Engineer: Which surface of the target does this binder cover?

Analyst: The target is an XRE family transcriptional regulator from Micrococcus. The binder, a nanobody, covers parts of its helices and the loops adjoining them, a patch that mixes hydrophobic and charged side chains. All structures and binding changes here are computed, not measured.

Engineer: The target sequence is: MDESEIKTALLAEIRAWMGRRQVNQSDMARHMGLTRSAVSRRMSGQQDFTFPELASIAGWLDITLAELFGPVVLQARRSPRTDMVGAGASGSLPRLDSNQQPFD

The starting nanobody is: QVQLQESGGGLVQPGGSLRLSCAASGSTSSSYKMGWYRQTPGNQRELVATIASNGEALYADSLKGRFTISRENAENTVYLQMNSLKPEDTAIYYCKYSIMIYGVVVDSYWGQGTQVTVSS

Modelled complex:
Amino acid sequence: MDESEIKTALLAEIRAWMGRRQVNQSDMARHMGLTRSAVSRRMSGQQDFTFPELASIAGWLDITLAELFGPVVLQARRSPRTDMVGAGASGSLPRLDSNQQPFD
Amino acid sequence: QVQLQESGGGLVQPGGSLRLSCAASGSTSSSYKMGWYRQTPGNQRELVATIASNGEALYADSLKGRFTISRENAENTVYLQMNSLKPEDTAIYYCKYSIMIYGVVVDSYWGQGTQVTVSS
Repeated sequence: MDESEIKTALLAEIRAWMGRRQVNQSDMARHMGLTRSAVSRRMSGQQDFTFPELASIAGWLDITLAELFGPVVLQARRSPRTDMVGAGASGSLPRLDSNQQPFD
Repeated sequence: QVQLQESGGGLVQPGGSLRLSCAASGSTSSSYKMGWYRQTPGNQRELVATIASNGEALYADSLKGRFTISRENAENTVYLQMNSLKPEDTAIYYCKYSIMIYGVVVDSYWGQGTQVTVSS
């Protein structure tokens, strides 16, 4: 599994949650006590977030770590590549519960 | 087990104001986040505002300037002051209580919701 792919997926997930919460990078900078440029370097991938920073982001967005990392972790579990057209389209992620039966 | 008691909803004219309150009781934590979400039929709950036990507030950008979240010092009670209300603010407003450990949300509780209706 490519480290670059994992990092890109995590940043995309952070952006998606920020969109759902209607917050921006200036808000993130204020929360984290970072400059706007320091946040920009992390969000562009030029600098990694530390784990305490990622935990702080999840708390700030009012989500669990499972909600933040879940999609990335499932991609990182050595799934086959799906970059071919029509070969492996996936619409939804598996649930992170006991994986026994779907609830409905 | 955390229980939430919401109050303050109702019918109000456009341009009016309402103040929602939510009191948390039971197995509360010294490190928490409380907030308000709202929901219209057929849609997911959307963030309105949150406030952490350290006083940090977060607002959905579309609501800044009209809504203010606050908490009573040393108590598990939060308020949402809603000013300049518009018909599109009509929704069920839910209080949420999030238990935090080392800045991480580990569990959450929801109130039953209180209806806010903005119409002439």

Numbering is sequential along each chain, with no antibody scheme. In terms of binding, is V104P an improvement or a regression over the starting design?

Analyst: A large predicted improvement, and it becomes the current lead. In CDR3, proline packs against the target's A55 and L65, as valine does. The difference appears next door, where the binder's V105 gains a backbone hydrogen bond with target I63. Proline's ring may hold the loop in a shape that suits this pairing.

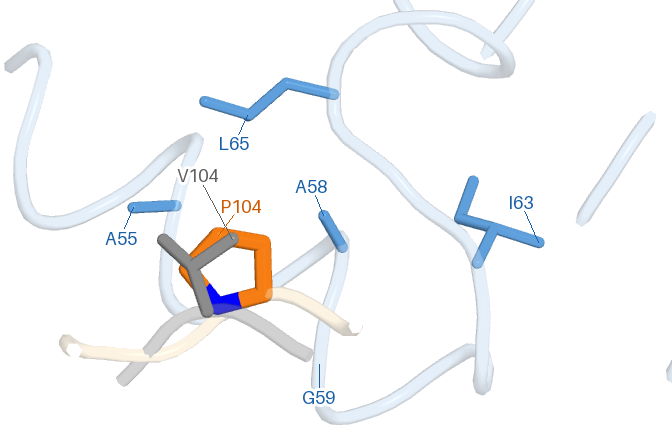
V104P near target A55, I63 and L65, with the old side chain gray, the new one orange and target residues blue. These views use one predicted model apiece and draw its polar contacts as dashes; some don't hold up in repeat predictions, and the text doesn't count them.

Engineer: Do Y59S, K96R, M100W and P104A together do anything to binding?

Analyst: Yes, they are predicted to weaken it greatly, leaving no reliable pose. In the current lead, K96 forms a salt bridge with target D62, M100 rests on target G59, and P104 meets target A55 and L65. The binder's Y59 only grazes the target. Arginine keeps the charge but changes the shape, and alanine gives up proline's rigidity, though no single mutation can be blamed.

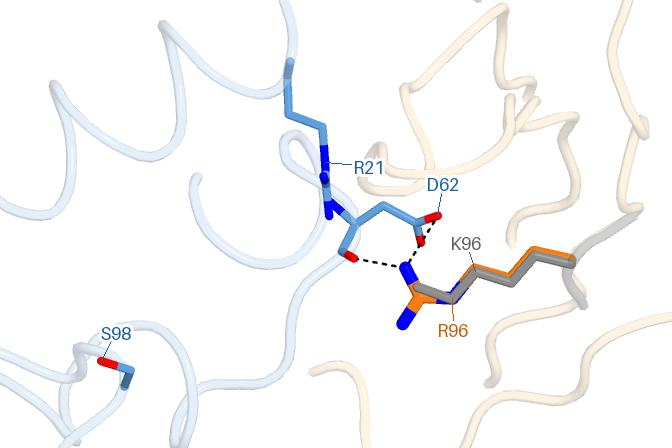
K96R near target R21 and D62.

Engineer: Tell me plainly whether V105P helps or harms binding.

Analyst: It harms predicted binding badly, and no dependable pose emerges. In CDR3, V105 packs against target D62, I63 and T64 and shares that backbone hydrogen bond with I63. Proline has no amide hydrogen to donate and restricts the backbone, so it probably disrupts the pairing.

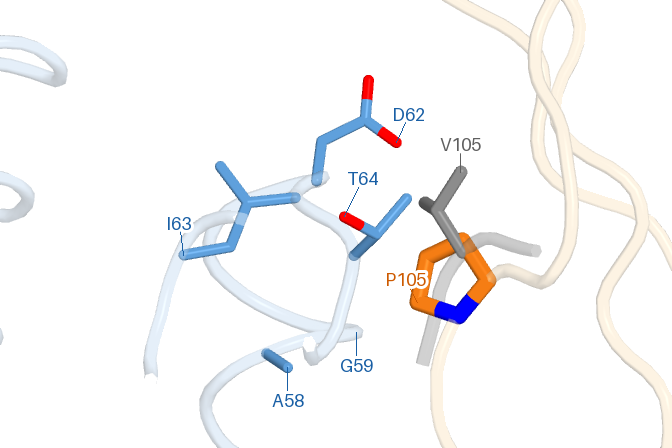
V105P near target D62, I63 and T64.

Engineer: Could P104R weaken the interaction with the target?

Analyst: Yes, it is expected to be weaker than the current lead. Arginine still packs against target A55 and L65, but the bond between binder V105 and target I63 disappears. That bond is also absent with valine at 104, which suggests proline contributes through loop shape.

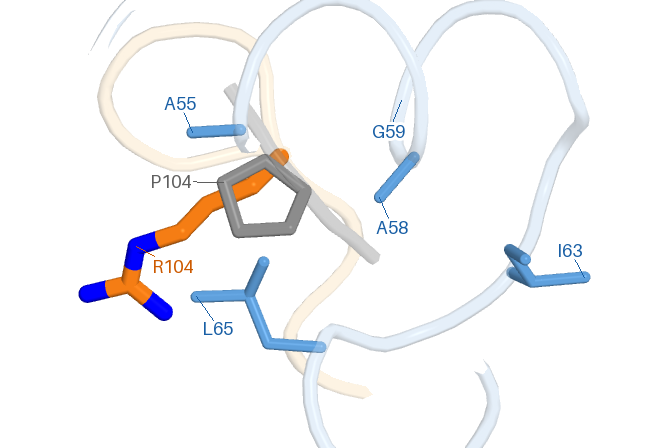
P104R near target A55, I63 and L65.

Engineer: Statement: combining K33Y, T50V, L58E and G103A would impair recognition of the target. True?

Analyst: True, predicted recognition suffers severely, with no trustworthy pose. In the current lead, K33 in CDR1 hydrogen-bonds to the backbone of target G59 and W60, while L58 in CDR2 packs against target V23 and W60. The binder's T50 and G103 make only glancing contact. Tyrosine may crowd the backbone, and glutamate brings charge to a hydrophobic spot, but this mutant doesn't separate the effects.

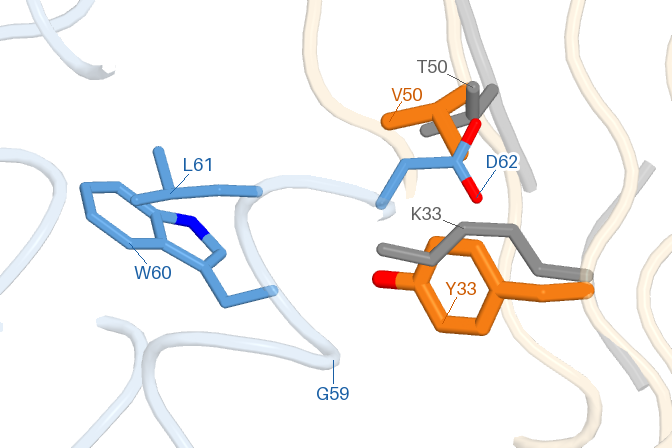
K33Y and T50V, overlaid on the earlier pose, near target G59, W60 and D62.

Engineer: Rate N54D with A57I as a modification to binding.

Analyst: Beneficial, by prediction, and this mutant becomes the current lead. One mutation adds a negative charge to CDR2 and the other adds hydrophobic bulk. Neither position touches the target consistently, before or after, so the contacts don't explain the gain.

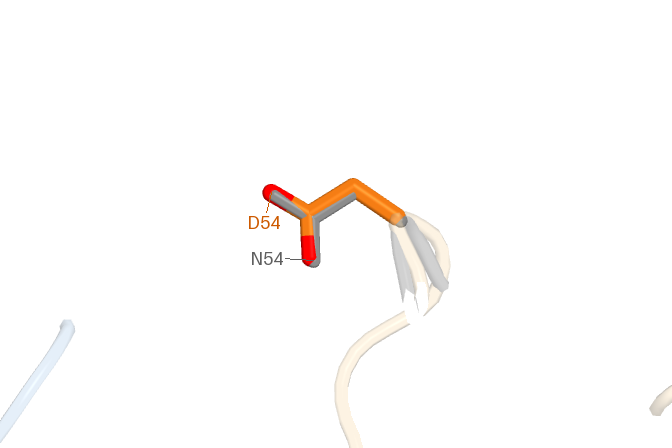
N54D, with no target residue close enough to draw.

Engineer: Is K33I an improvement or a regression over the current lead?

Analyst: A large predicted regression, without a credible pose. Lysine lies against target D62 and reaches the backbone of target G59 and W60. Isoleucine is nonpolar and branches close to its own backbone, so it may fit poorly in this polar spot.

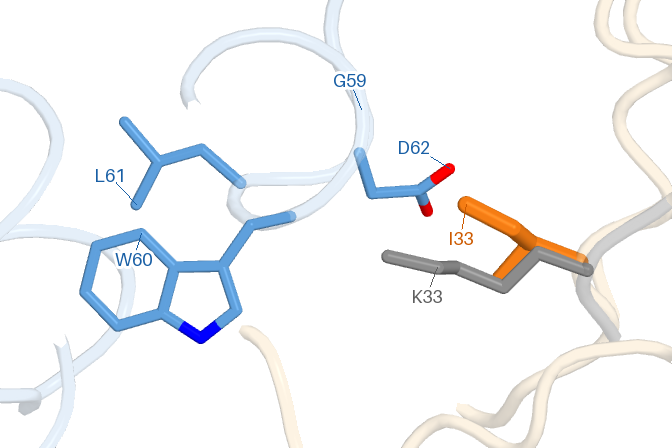
K33I, overlaid on the earlier pose, near target G59, W60 and D62.

Engineer: Does the set T28I, Y59R, Y102N and D107E do anything to binding?

Analyst: Yes, it strengthens predicted binding, and the current lead now carries all four. With old or new side chains, binder positions 28 and 107 have no stable contact, 59 brushes target R21, Q22 and V23, and 102 brushes target A55. Elsewhere, the binder's L58 trades target V23 for L61, and its K64 loses a salt bridge with target D27. These shifts don't clearly account for the gain or single out a mutation.

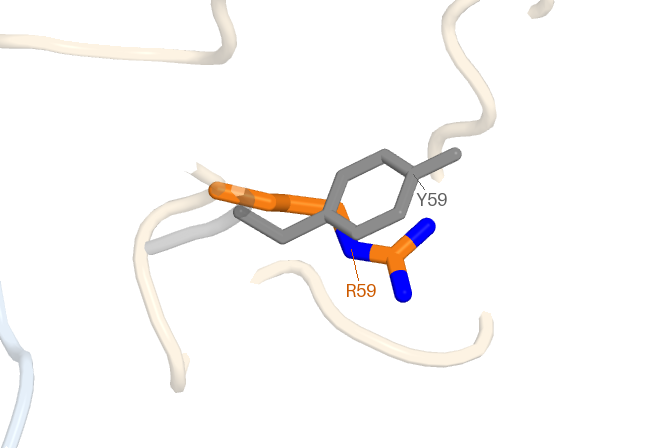
Y59R, with no target residue near enough to show.

Engineer: Tell me plainly whether T50L, L58I, S98H and G103Q together help or harm.

Analyst: They do great harm in the prediction, which finds no settled pose. In the current lead, L58 packs against target W60 and L61, and S98 in CDR3 hydrogen-bonds to target D62. The binder's T50 skims target D62, and G103 skims target A55 and G59. Three mutations add bulk and the other moves a branch point, so crowding is plausible, though its source is unclear.

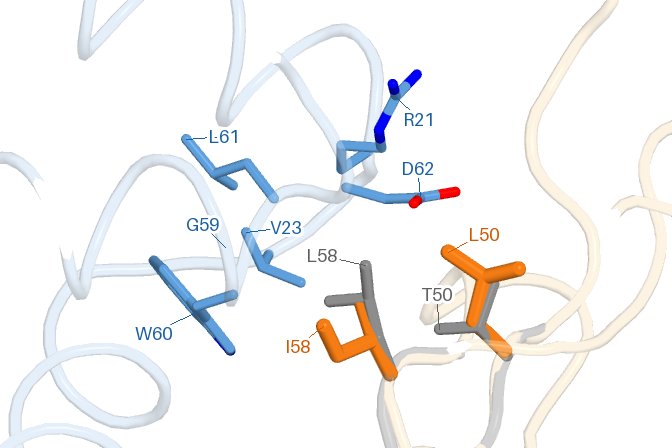
L58I and T50L, overlaid on the earlier pose, near target W60, L61 and D62.

Engineer: Could E56G, R59Y, P104I and V105P together weaken the interaction?

Analyst: Yes, the expected loss is large, and the pose is uncertain. Glycine removes the CDR2 side chain that packs against and hydrogen-bonds to target H31, while R59Y reverts a marginal contact. The CDR3 mutations replace both residues associated with the backbone pairing to target I63. V105P is very damaging alone, so it might suffice here.

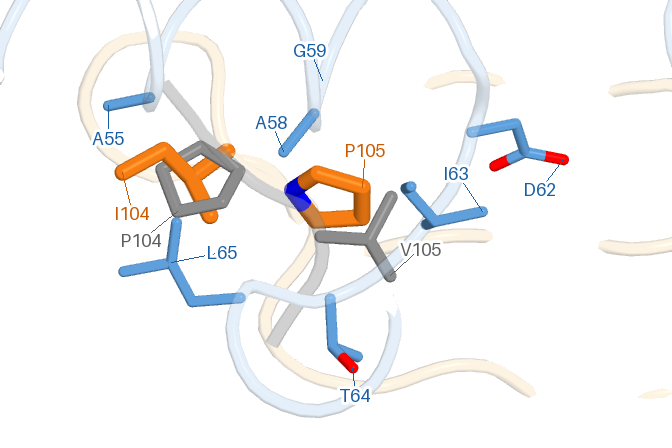
V105P and P104I, overlaid on the earlier pose, near target A55, I63 and L65.

Engineer: Statement: L58Y with S98E would impair recognition. True?

Analyst: True, modelled recognition falls sharply, and no convincing pose remains. Glutamate replaces the serine that hydrogen-bonds to target D62, potentially setting two negative charges together. Tyrosine may be too large for leucine's place against target W60 and L61. Either could be responsible.

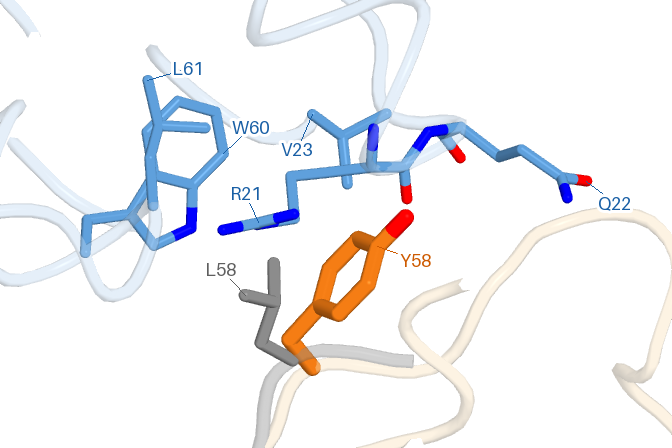
L58Y, overlaid on the earlier pose, near target V23, W60 and L61.

Engineer: Rate V105W as a modification to binding.

Analyst: Very harmful, according to the prediction. Valine sits against target D62, I63 and T64, whereas tryptophan makes no lasting contact and the pose shifts. The binder's Y37 stops packing on target R21, K96 stops packing on target D62, and S98 loses its hydrogen bond to D62. New links from binder K33 to target D62 and binder Q44 to target R20 don't compensate. The large ring probably doesn't fit.

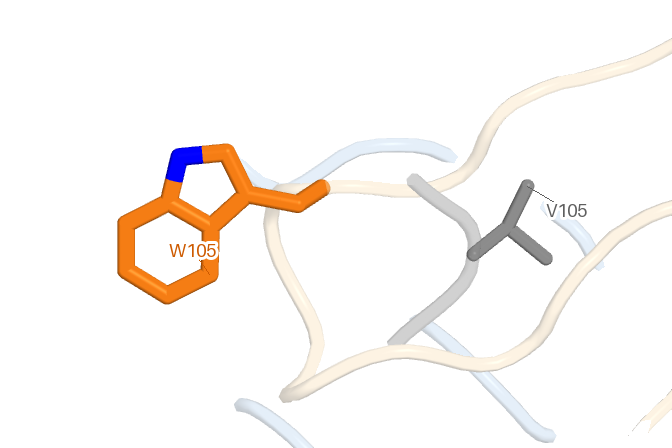
V105W, with the old binder overlaid on the new pose and no target residue close enough to draw.

Engineer: Is E56F with L58F an improvement or a regression over the current lead?

Analyst: A steep predicted regression, with no reliable placement of the binder. Phenylalanine cannot reproduce E56's hydrogen bond to target H31, and it is broader and stiffer than L58 against target W60 and L61. Aromatic neighbours don't guarantee room for another ring, though either mutation might cause the loss.

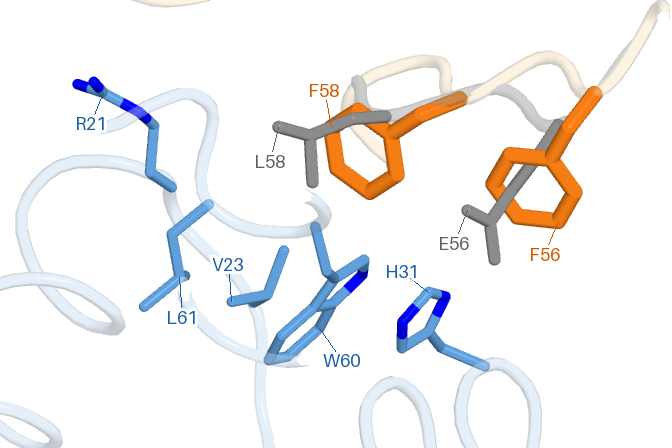
L58F and E56F near target H31, W60 and L61.

Engineer: Do K96Y and V105H together do anything to binding?

Analyst: Yes, computed binding is far weaker, and the pose is unresolved. Tyrosine removes the positive charge facing target D62, while histidine puts a polar ring where valine fits against target D62, I63 and T64. Both alter the same patch, so their shares are unclear.

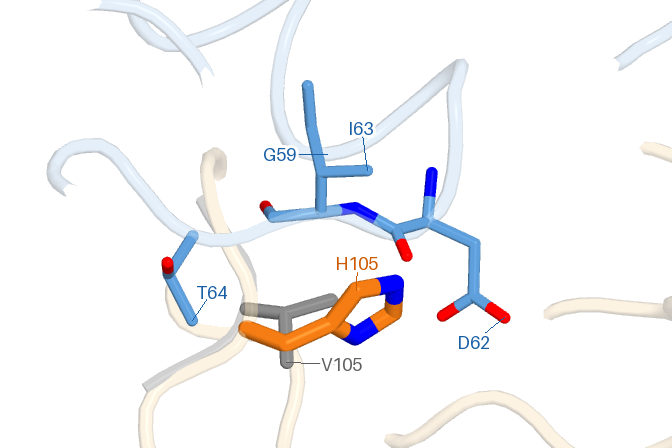
V105H, overlaid on the earlier pose, near target D62, I63 and T64.

Engineer: Tell me plainly whether K96Y alone helps or harms.

Analyst: It harms predicted binding greatly. Tyrosine still packs against target D62 but loses lysine's salt bridge and its hydrogen bond to the D62 backbone. The binder's S98 also loses its bond to D62, and a new salt bridge from binder K33 doesn't rescue the mutant. Packing alone seems insufficient here.

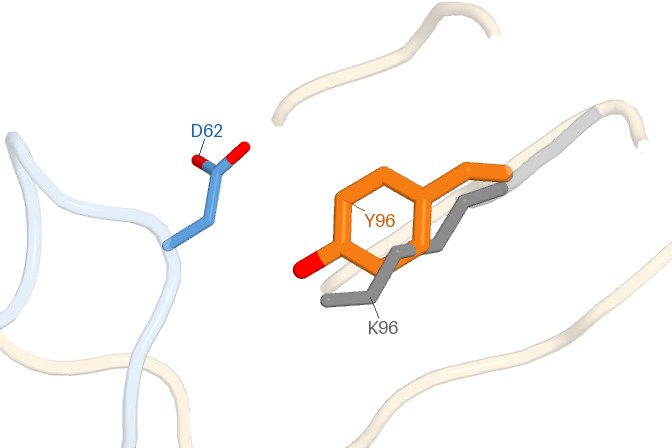
K96Y near target D62, with the old binder overlaid on the new pose.

Engineer: Could K33S weaken the interaction?

Analyst: Unlikely; predicted binding stays about the same, and the current lead keeps its lysine. Serine gives up the hydrogen bonds to the backbone of target G59 and W60 and only grazes target D62. Those bonds therefore look dispensable, and isoleucine's problem is more likely its shape or hydrophobicity.

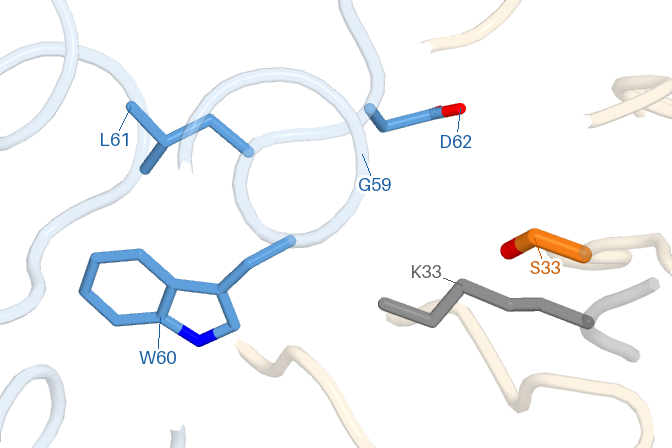
K33S near target G59, W60 and D62.

Engineer: Statement: K33Y alone would impair recognition. True?

Analyst: True, predicted recognition is much poorer, with no dependable pose. Since serine is tolerated, losing lysine's bonds to target G59 and W60 is an unlikely explanation. More probably, a rigid ring crowds a space that accepts a small or flexible polar side chain.

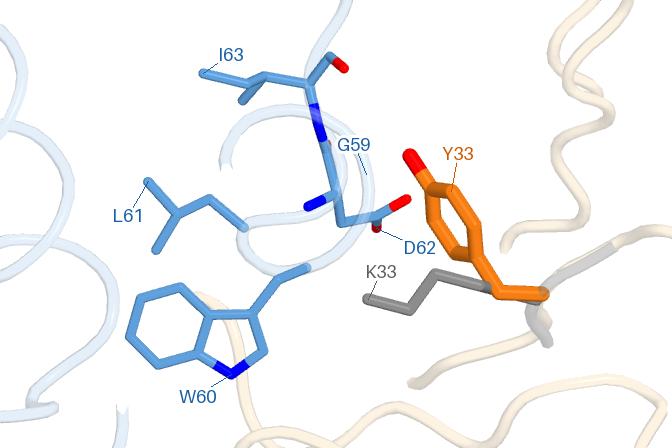
K33Y, overlaid on the earlier pose, near target G59, W60 and D62.

Engineer: Which design comes out best overall?

Analyst: The one carrying V104P, N54D, A57I, T28I, Y59R, Y102N and D107E. It is predicted to bind far better than the start, with a confidently modelled interface.

Its sequence is: QVQLQESGGGLVQPGGSLRLSCAASGSISSSYKMGWYRQTPGNQRELVATIASDGEILRADSLKGRFTISRENAENTVYLQMNSLKPEDTAIYYCKYSIMINGPVVESYWGQGTQVTVSS

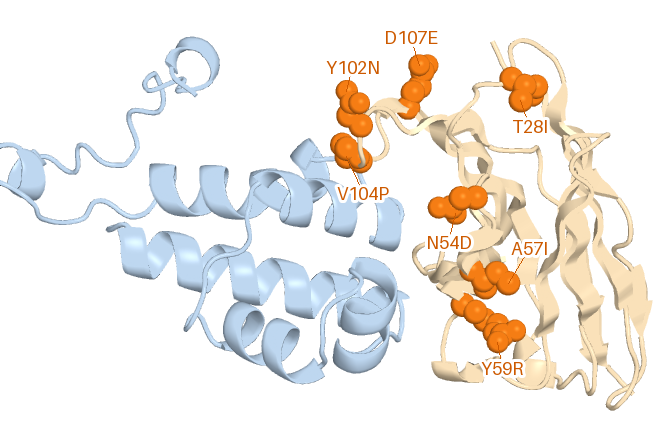
The whole final complex, with the target pale blue, the binder pale orange and side chains that differ from the start as orange spheres.

Engineer: So what does this target want from a binder?

Analyst: The predictions favor a polar network around target D62, supplied by the binder's K96, S98 and Y37, with lysine's positive charge at 96. They also favor rigid P104 against target A55 and L65, followed by compact V105, whose backbone pairs with target I63.

Around that core, the binder's L58 offers hydrophobic packing to target W60 and L61, and its E56 hydrogen-bonds to target H31. Both change only in combinations, so their individual importance is less certain. In the framework, Y37 and L47 meet target R21, while A60, D61 and S62 meet target Q22, though none is tested by mutation.

Binder position 33 accepts lysine or serine. The predictions favor avoiding isoleucine or tyrosine there, tyrosine at 96, arginine at 104, and proline or tryptophan at 105.